A binder for this site had to satisfy the backbone hydrogen-bonding groups along an exposed strand edge while covering an adjoining sheet face, where hydrophobic side chains mingle with histidines and charged residues lie close by. The target was a transposase IS200-like domain-containing protein from Gammaproteobacteria, and the binder was a 77-residue minibinder. All structures and changes in binding described here were computed, not measured.

Target sequence: MTQARSTQISLQDTAYYHCISRCVRRAFLCGEDAYSGKSFEHRRLWLVERMRLLSQVFAIDVCAYAIMSNHYHLVLHVDTATANSWSDEEVAQRWTTLYKAPLLVTRWLNGELKSKAETRKTLELIDDWRERLTGISWFMRNINEYVAREKIISDTHRFDALAISN

Starting binder: QKIRIEIFLRDPDEGAKFMRKLIKALKEELKDDLKFFRWTPRYLDGGKPYLWVVFRFGKKAQEIVVKVLKIVAEALR

In the starting model, the binder's first strand paired with the target's Cys63 and Tyr65, while its second helix lay across the sheet. This design served as the initial running best.

The variant bearing R4D and F8L was predicted to perform like the running best. On the binder's first strand, Arg4 had formed a salt bridge with target Glu41 while sitting near the like-charged target Arg44, and Asp4 did neither. Leu8 gave up the phenylalanine's packing against target Val62, Cys63 and Tyr65 but kept the backbone hydrogen bond to Cys63. Neither original side chain appeared essential, though the swaps were not retained.

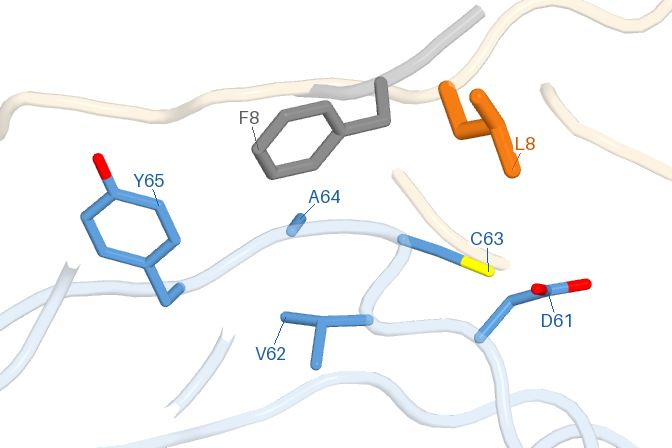
F8L is shown beside target Val62, Cys63 and Tyr65, with the old side chain gray, the new one orange and target residues blue. Only one of the repeated predictions is pictured each time, with dashes for its possible hydrogen bonds; a bond that most other predictions lack is treated as absent in the text.

With V65W and L69Q, predicted binding weakened. In the second helix, binder Val65 had rested on target Met68 and His73, and binder Leu69 on target His18, Ala66, His73 and Val75. The variant could not be placed reliably, perhaps because tryptophan crowded the sheet or glutamine buried a polar amide.

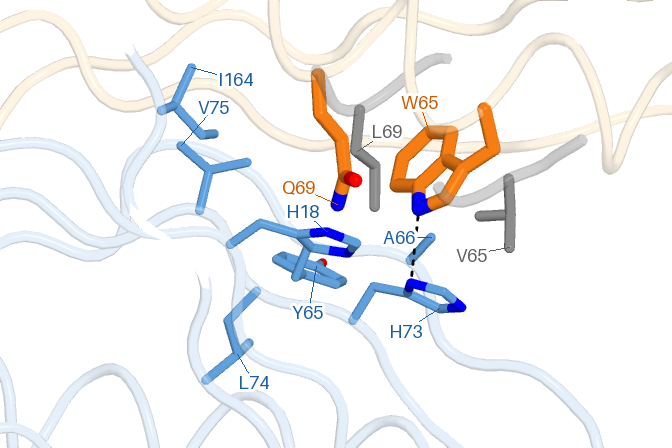
V65W and L69Q are shown with target His18, Ala66, His73 and Val75.

The model suggested that R4L, R10G and L76D left affinity lower than before. The swaps removed the arginine paired with target Glu41, a loop side chain hydrogen-bonded to target Tyr16, and a helix leucine packed against target Cys63. Burying aspartate in that leucine's place could have been costly, but no dependable complex emerged to show it.

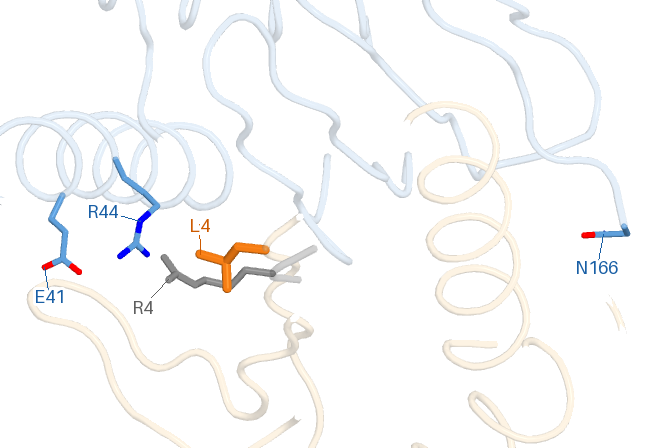
R4L is shown near target Glu41 and Arg44.

For the binder carrying I5Q and L69F, the computed association was disfavored relative to the running best. Binder Ile5, in the first strand, had only grazed target Ala64, Tyr65 and Ala66, whereas Leu69 was well seated on the sheet. The new arrangement was uncertain. A rigid ring may have fitted poorly at position 69, or glutamine may have unsettled the strand.

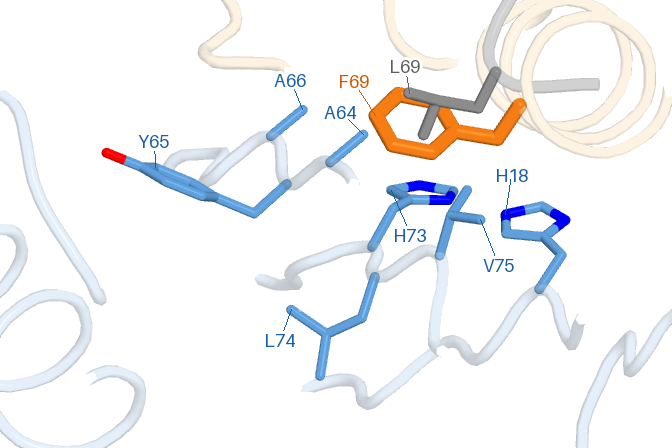
L69F is shown among target His18, Ala66, His73 and Val75.

Relative to the running best, R4M and L44K did not appreciably alter the predicted association. Met4 lacked both the attraction to target Glu41 and the repulsion from target Arg44, which may have offset each other. In a binder loop, Lys44 lay against target Arg52 as leucine had, despite now sharing its charge. Neither swap was kept.

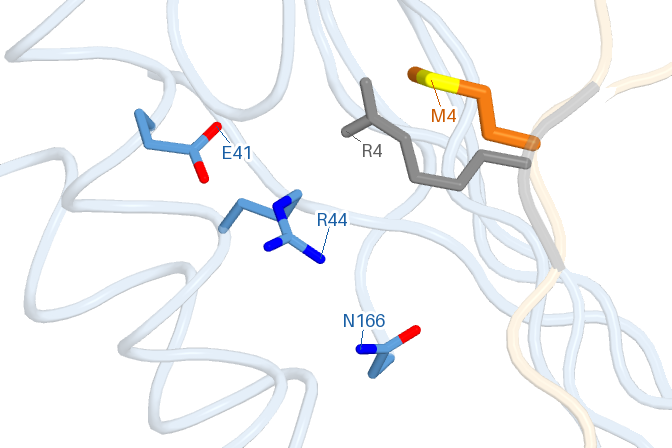
R4M is shown near target Glu41 and Arg44.

The binder bearing R10A and L44Y was expected to perform about as well as the running best. Binder Ala10 lost the hydrogen bond to target Tyr16 and found no lasting replacement, while binder Tyr44 merely brushed target Arg52. Both loop contacts therefore seemed dispensable, and the starting design stayed in place.

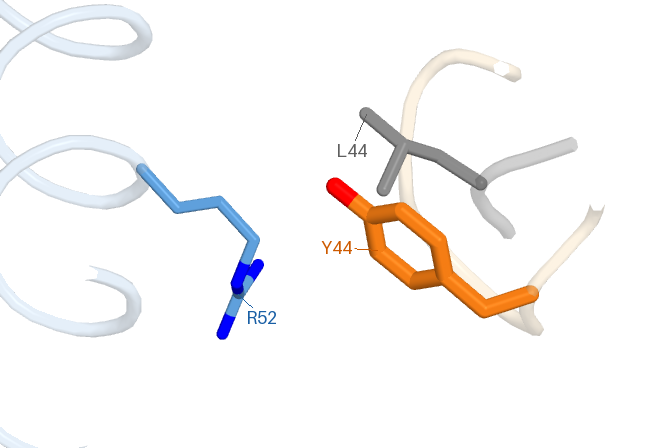
L44Y is shown beside target Arg52.

With E6Q and L69E, modelled binding weakened. Binder Glu6 had formed a salt bridge with target Arg44 and had engaged target Tyr65 through packing and hydrogen bonds, including the strand pairing. Glutamine removed that charge, while Glu69 introduced one where leucine had covered the sheet. Either could have mattered, and the binder's placement was unresolved.

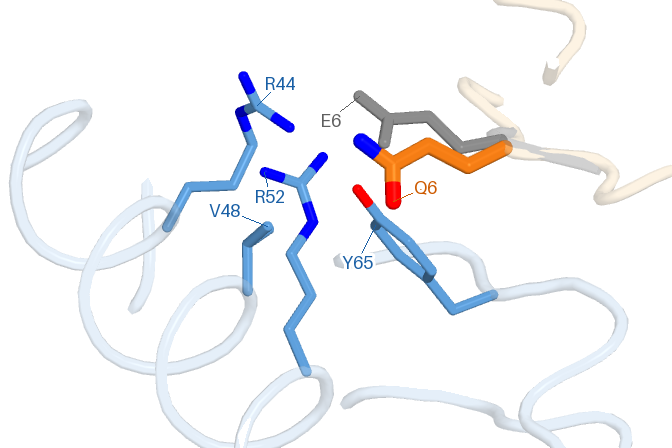
E6Q is shown near target Arg44 and Tyr65, with the variant laid onto the earlier design's pose.

The model put affinity lower than before with Y50A and L69Y. Binder Tyr50, in the third strand, had made no persistent contact with the target, though it could have supported the binder's fold. Tyr69 brought another aromatic ring to the leucine's site. Crowding was plausible, but the model gave no trustworthy geometry.

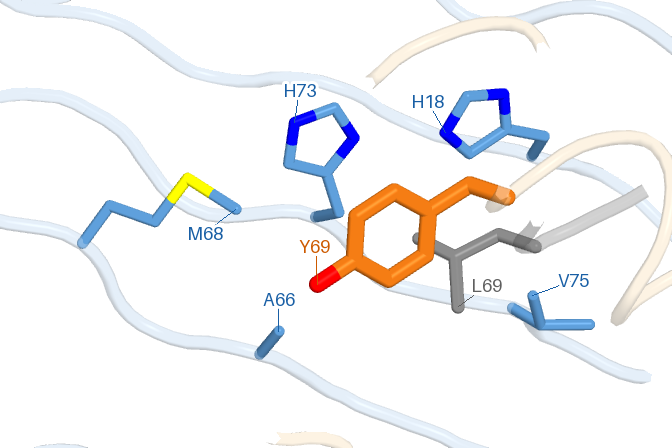
L69Y is shown among target His18, Ala66, His73 and Val75.

For the variant carrying R4W, E6P and A73F, association was predicted to be less favorable than for the running best. No convincing complex formed. Proline lacks an amide hydrogen, so binder Pro6 probably disrupted the pairing with target Tyr65. The variant also put large rings in place of the arginine beside target Glu41 and the small helix alanine against target Val75.

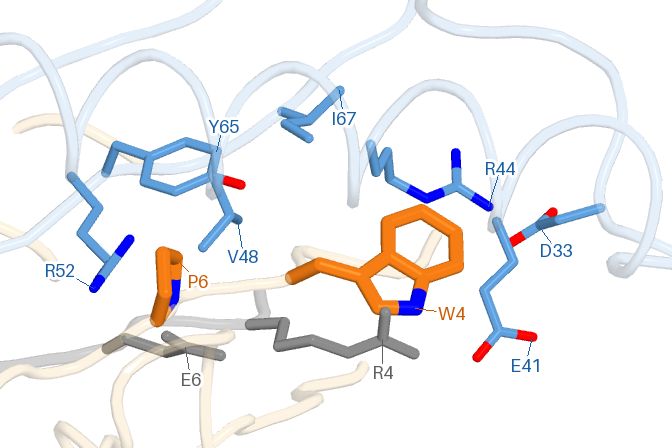
R4W and E6P are shown with target Glu41, Arg44 and Tyr65.

Relative to the running best, I7R, L44F and V66T weakened the computed association. The binder's strand residue Ile7 had packed against target Ala64, its loop residue Leu44 against target Arg52, and its helix residue Val66 against target His18. Adding charge or polarity to the strand and helix contacts may have hurt, although the bound position was too doubtful to tell.

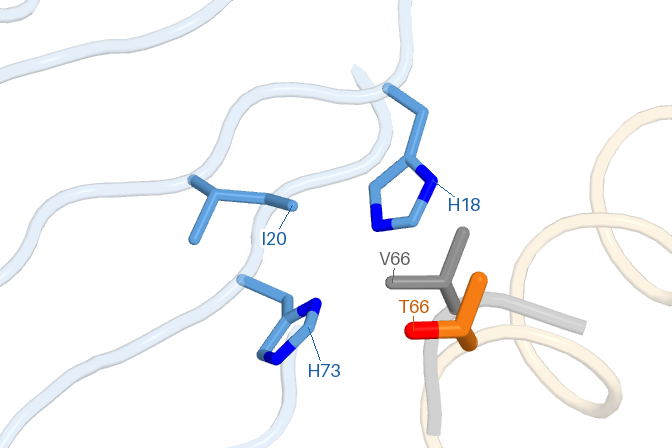
V66T is shown with target His18, Ile20 and His73.

The binder bearing I5V, L44R and R77S was predicted to outperform the running best by a wide margin. Binder Val5 skimmed the target strand much as isoleucine had. Binder Arg44 packed against target Val48, whereas leucine had touched target Arg52. At the binder's C-terminus, Ser77 stayed against target Tyr16 without the arginine's contact to Thr14. These modest changes did not explain so large a gain. All three swaps were carried forward as the new running best.

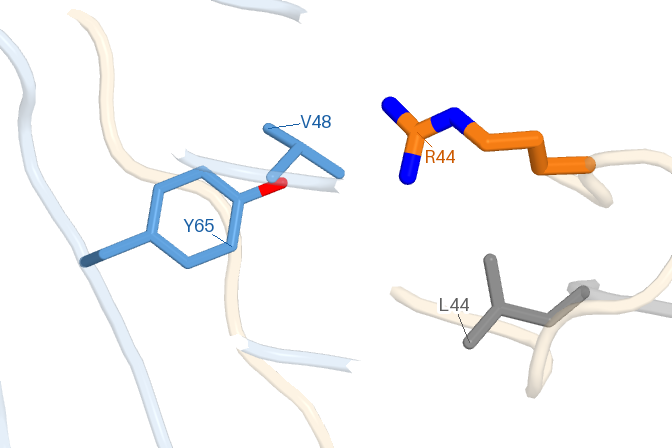
L44R is shown near target Val48 and Tyr65, with the old binder laid onto the new pose.

With R10Y and K70T, predicted binding weakened sharply. In the updated complex, binder Arg10 had only skirted target Tyr16 and His77, and helix residue Lys70 had done the same at target Leu11 and His18. The variant had no reliable placement, and losing such light contacts did not account for the drop.

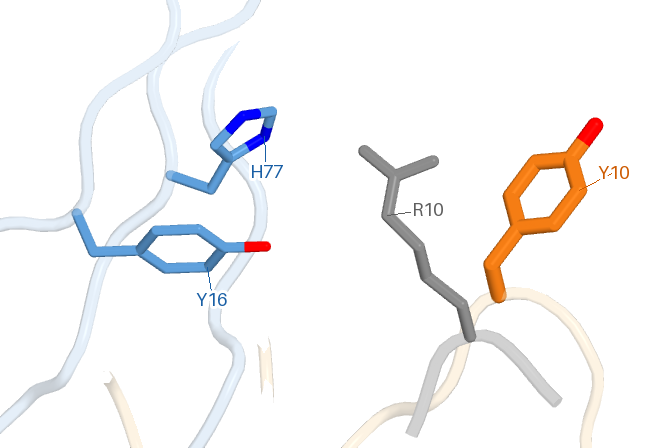
R10Y is shown beside target Tyr16 and His77.

The model suggested that E6L and D45N left affinity far lower than before. Binder Glu6 no longer showed its salt bridge in the running best but still packed and hydrogen-bonded with target Tyr65, while loop residue Asp45 lay at the fringe of target Arg52. Leucine may have been ill suited to this partly polar spot, but the complex was uncertain and both swaps removed a negative charge.

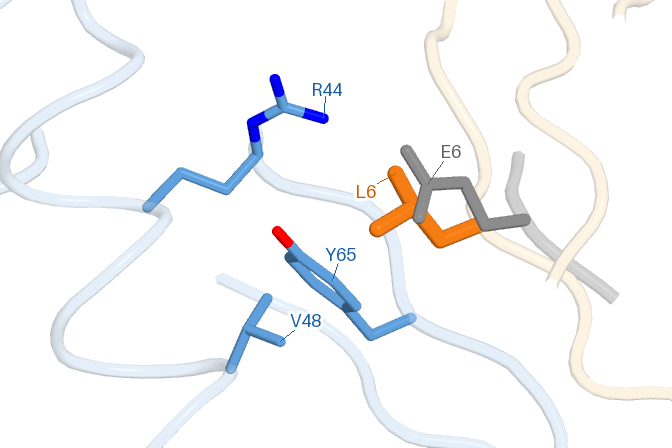
E6L is shown with target Arg44, Val48 and Tyr65.

For the binder carrying E6T and L69M, the computed association was favored over the running best. Thr6, a good strand former, kept the backbone bond and packing with target Tyr65 while losing the additional hydrogen bond. Met69 preserved the leucine's contacts with target His18, Ala66 and His73 and also reached Tyr65, possibly thanks to its flexible, unbranched chain. Binder Val66 gained packing against target Ile20. The pair, whose contributions could not be separated, joined the running best.

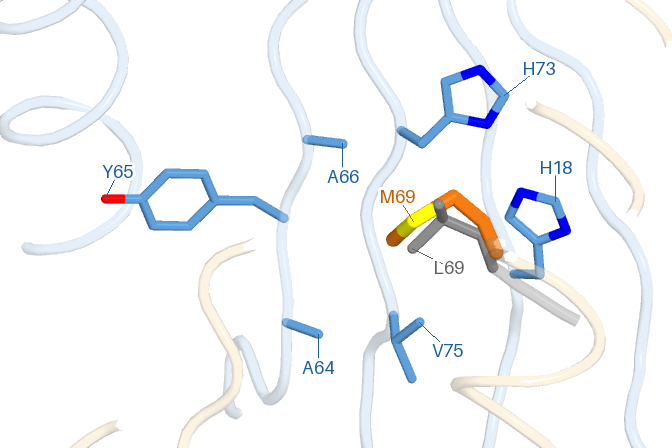
L69M is shown among target His18, Tyr65, Ala66 and His73.

Relative to the running best, V5F and M69L greatly weakened the predicted association. Binder Phe5 pressed on target Ala66, which valine had hardly reached. Leu69 lost target Tyr65 and Ala66 but gained Val75, while binder Val66 moved from target Ile20 to His18 and binder Ala73 left target Val75. Since leucine had served in earlier leading designs, the new ring may have pushed the helix out of position.

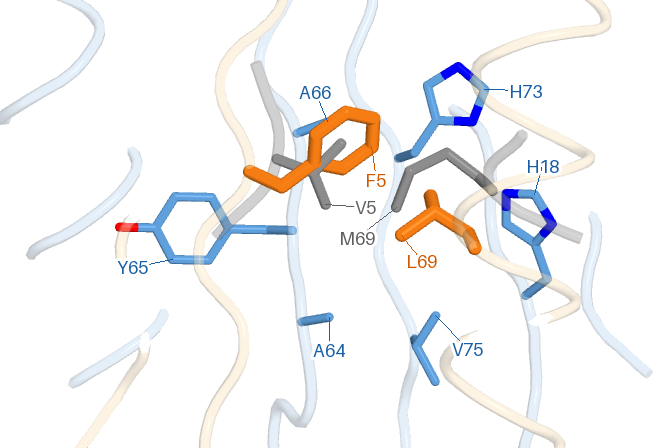
M69L and V5F are shown with target His18, Tyr65, Ala66 and Val75.

The variant bearing Y43K and V66K was expected to perform like the running best. Binder loop position 43 had no regular target contact with either side chain. Lys66 still packed against target Ile20, presumably through its hydrocarbon stem, and binder Ala73 picked up target Ile164. The swaps were not adopted.

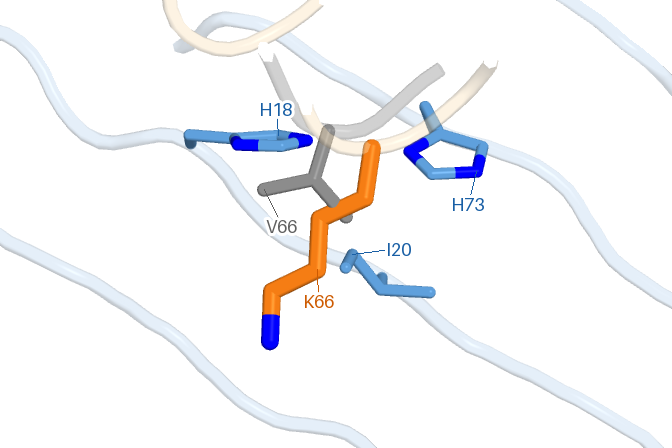
V66K is shown with target His18, Ile20 and His73.

With R10E and L76R, modelled binding weakened greatly. Binder Glu10 lost the arginine's faint contact with target Tyr16. Binder Arg76 lay against Tyr16 instead of covering target Cys63 and Val75 as leucine had. Along the helix, Val66 traded target Ile20 for His18, and Ala73 lost target Val75 as Met69 gained it. Removing a hydrophobic anchor may have shifted the helix, though the charge reversal could also have contributed.

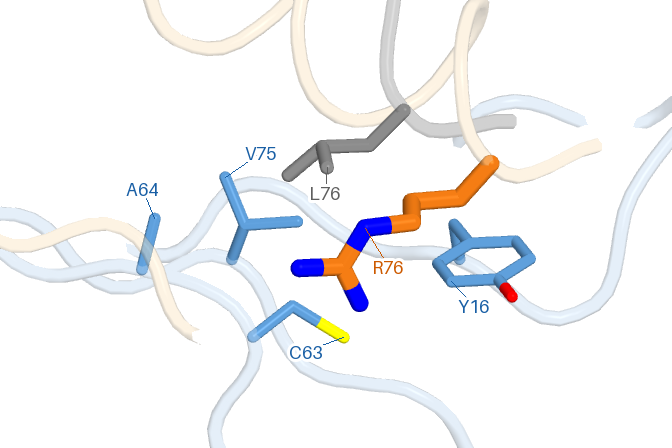
L76R is shown with target Tyr16, Cys63 and Val75.

The best design overall combined I5V, E6T, L44R, L69M and R77S. It had a confidently modelled interface and was predicted to bind far better than the starting design.

Final binder: QKIRVTIFLRDPDEGAKFMRKLIKALKEELKDDLKFFRWTPRYRDGGKPYLWVVFRFGKKAQEIVVKVMKIVAEALS

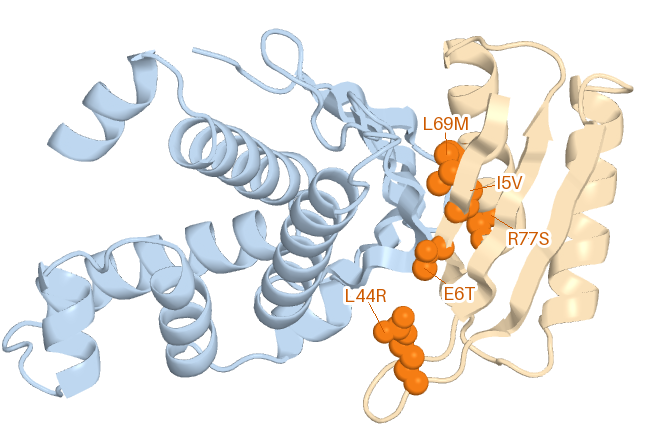
The whole final complex is shown with the target pale blue, the binder pale orange and side chains that differ from the start as orange spheres.

The predictions favored a binder strand paired through positions 6 and 8 with target Tyr65 and Cys63, with Ile7 against target Ala64. Threonine or glutamate suited position 6 and a compact aliphatic residue suited position 5, while position 8 accepted leucine as well as phenylalanine. On the helix, they favored Val65 against target Met68 and His73, methionine or leucine at 69 over target His18, Ala66 and His73, a small Ala73 against target Val75, and Leu76 covering target Cys63 and Val75. Binder position 66 could meet target Ile20 with valine or lysine, and position 4 tolerated varied chemistry. Binder Arg44 and Ser77 arrived with Val5 in the large predicted gain and were worth keeping together.

Because swaps always came in groups, the warnings remained inferences. The predictions disfavored variants with proline, leucine or glutamine at binder position 6, rings at 5, 65, 69 or 73, polar side chains at 69, or charge at 7 or 76.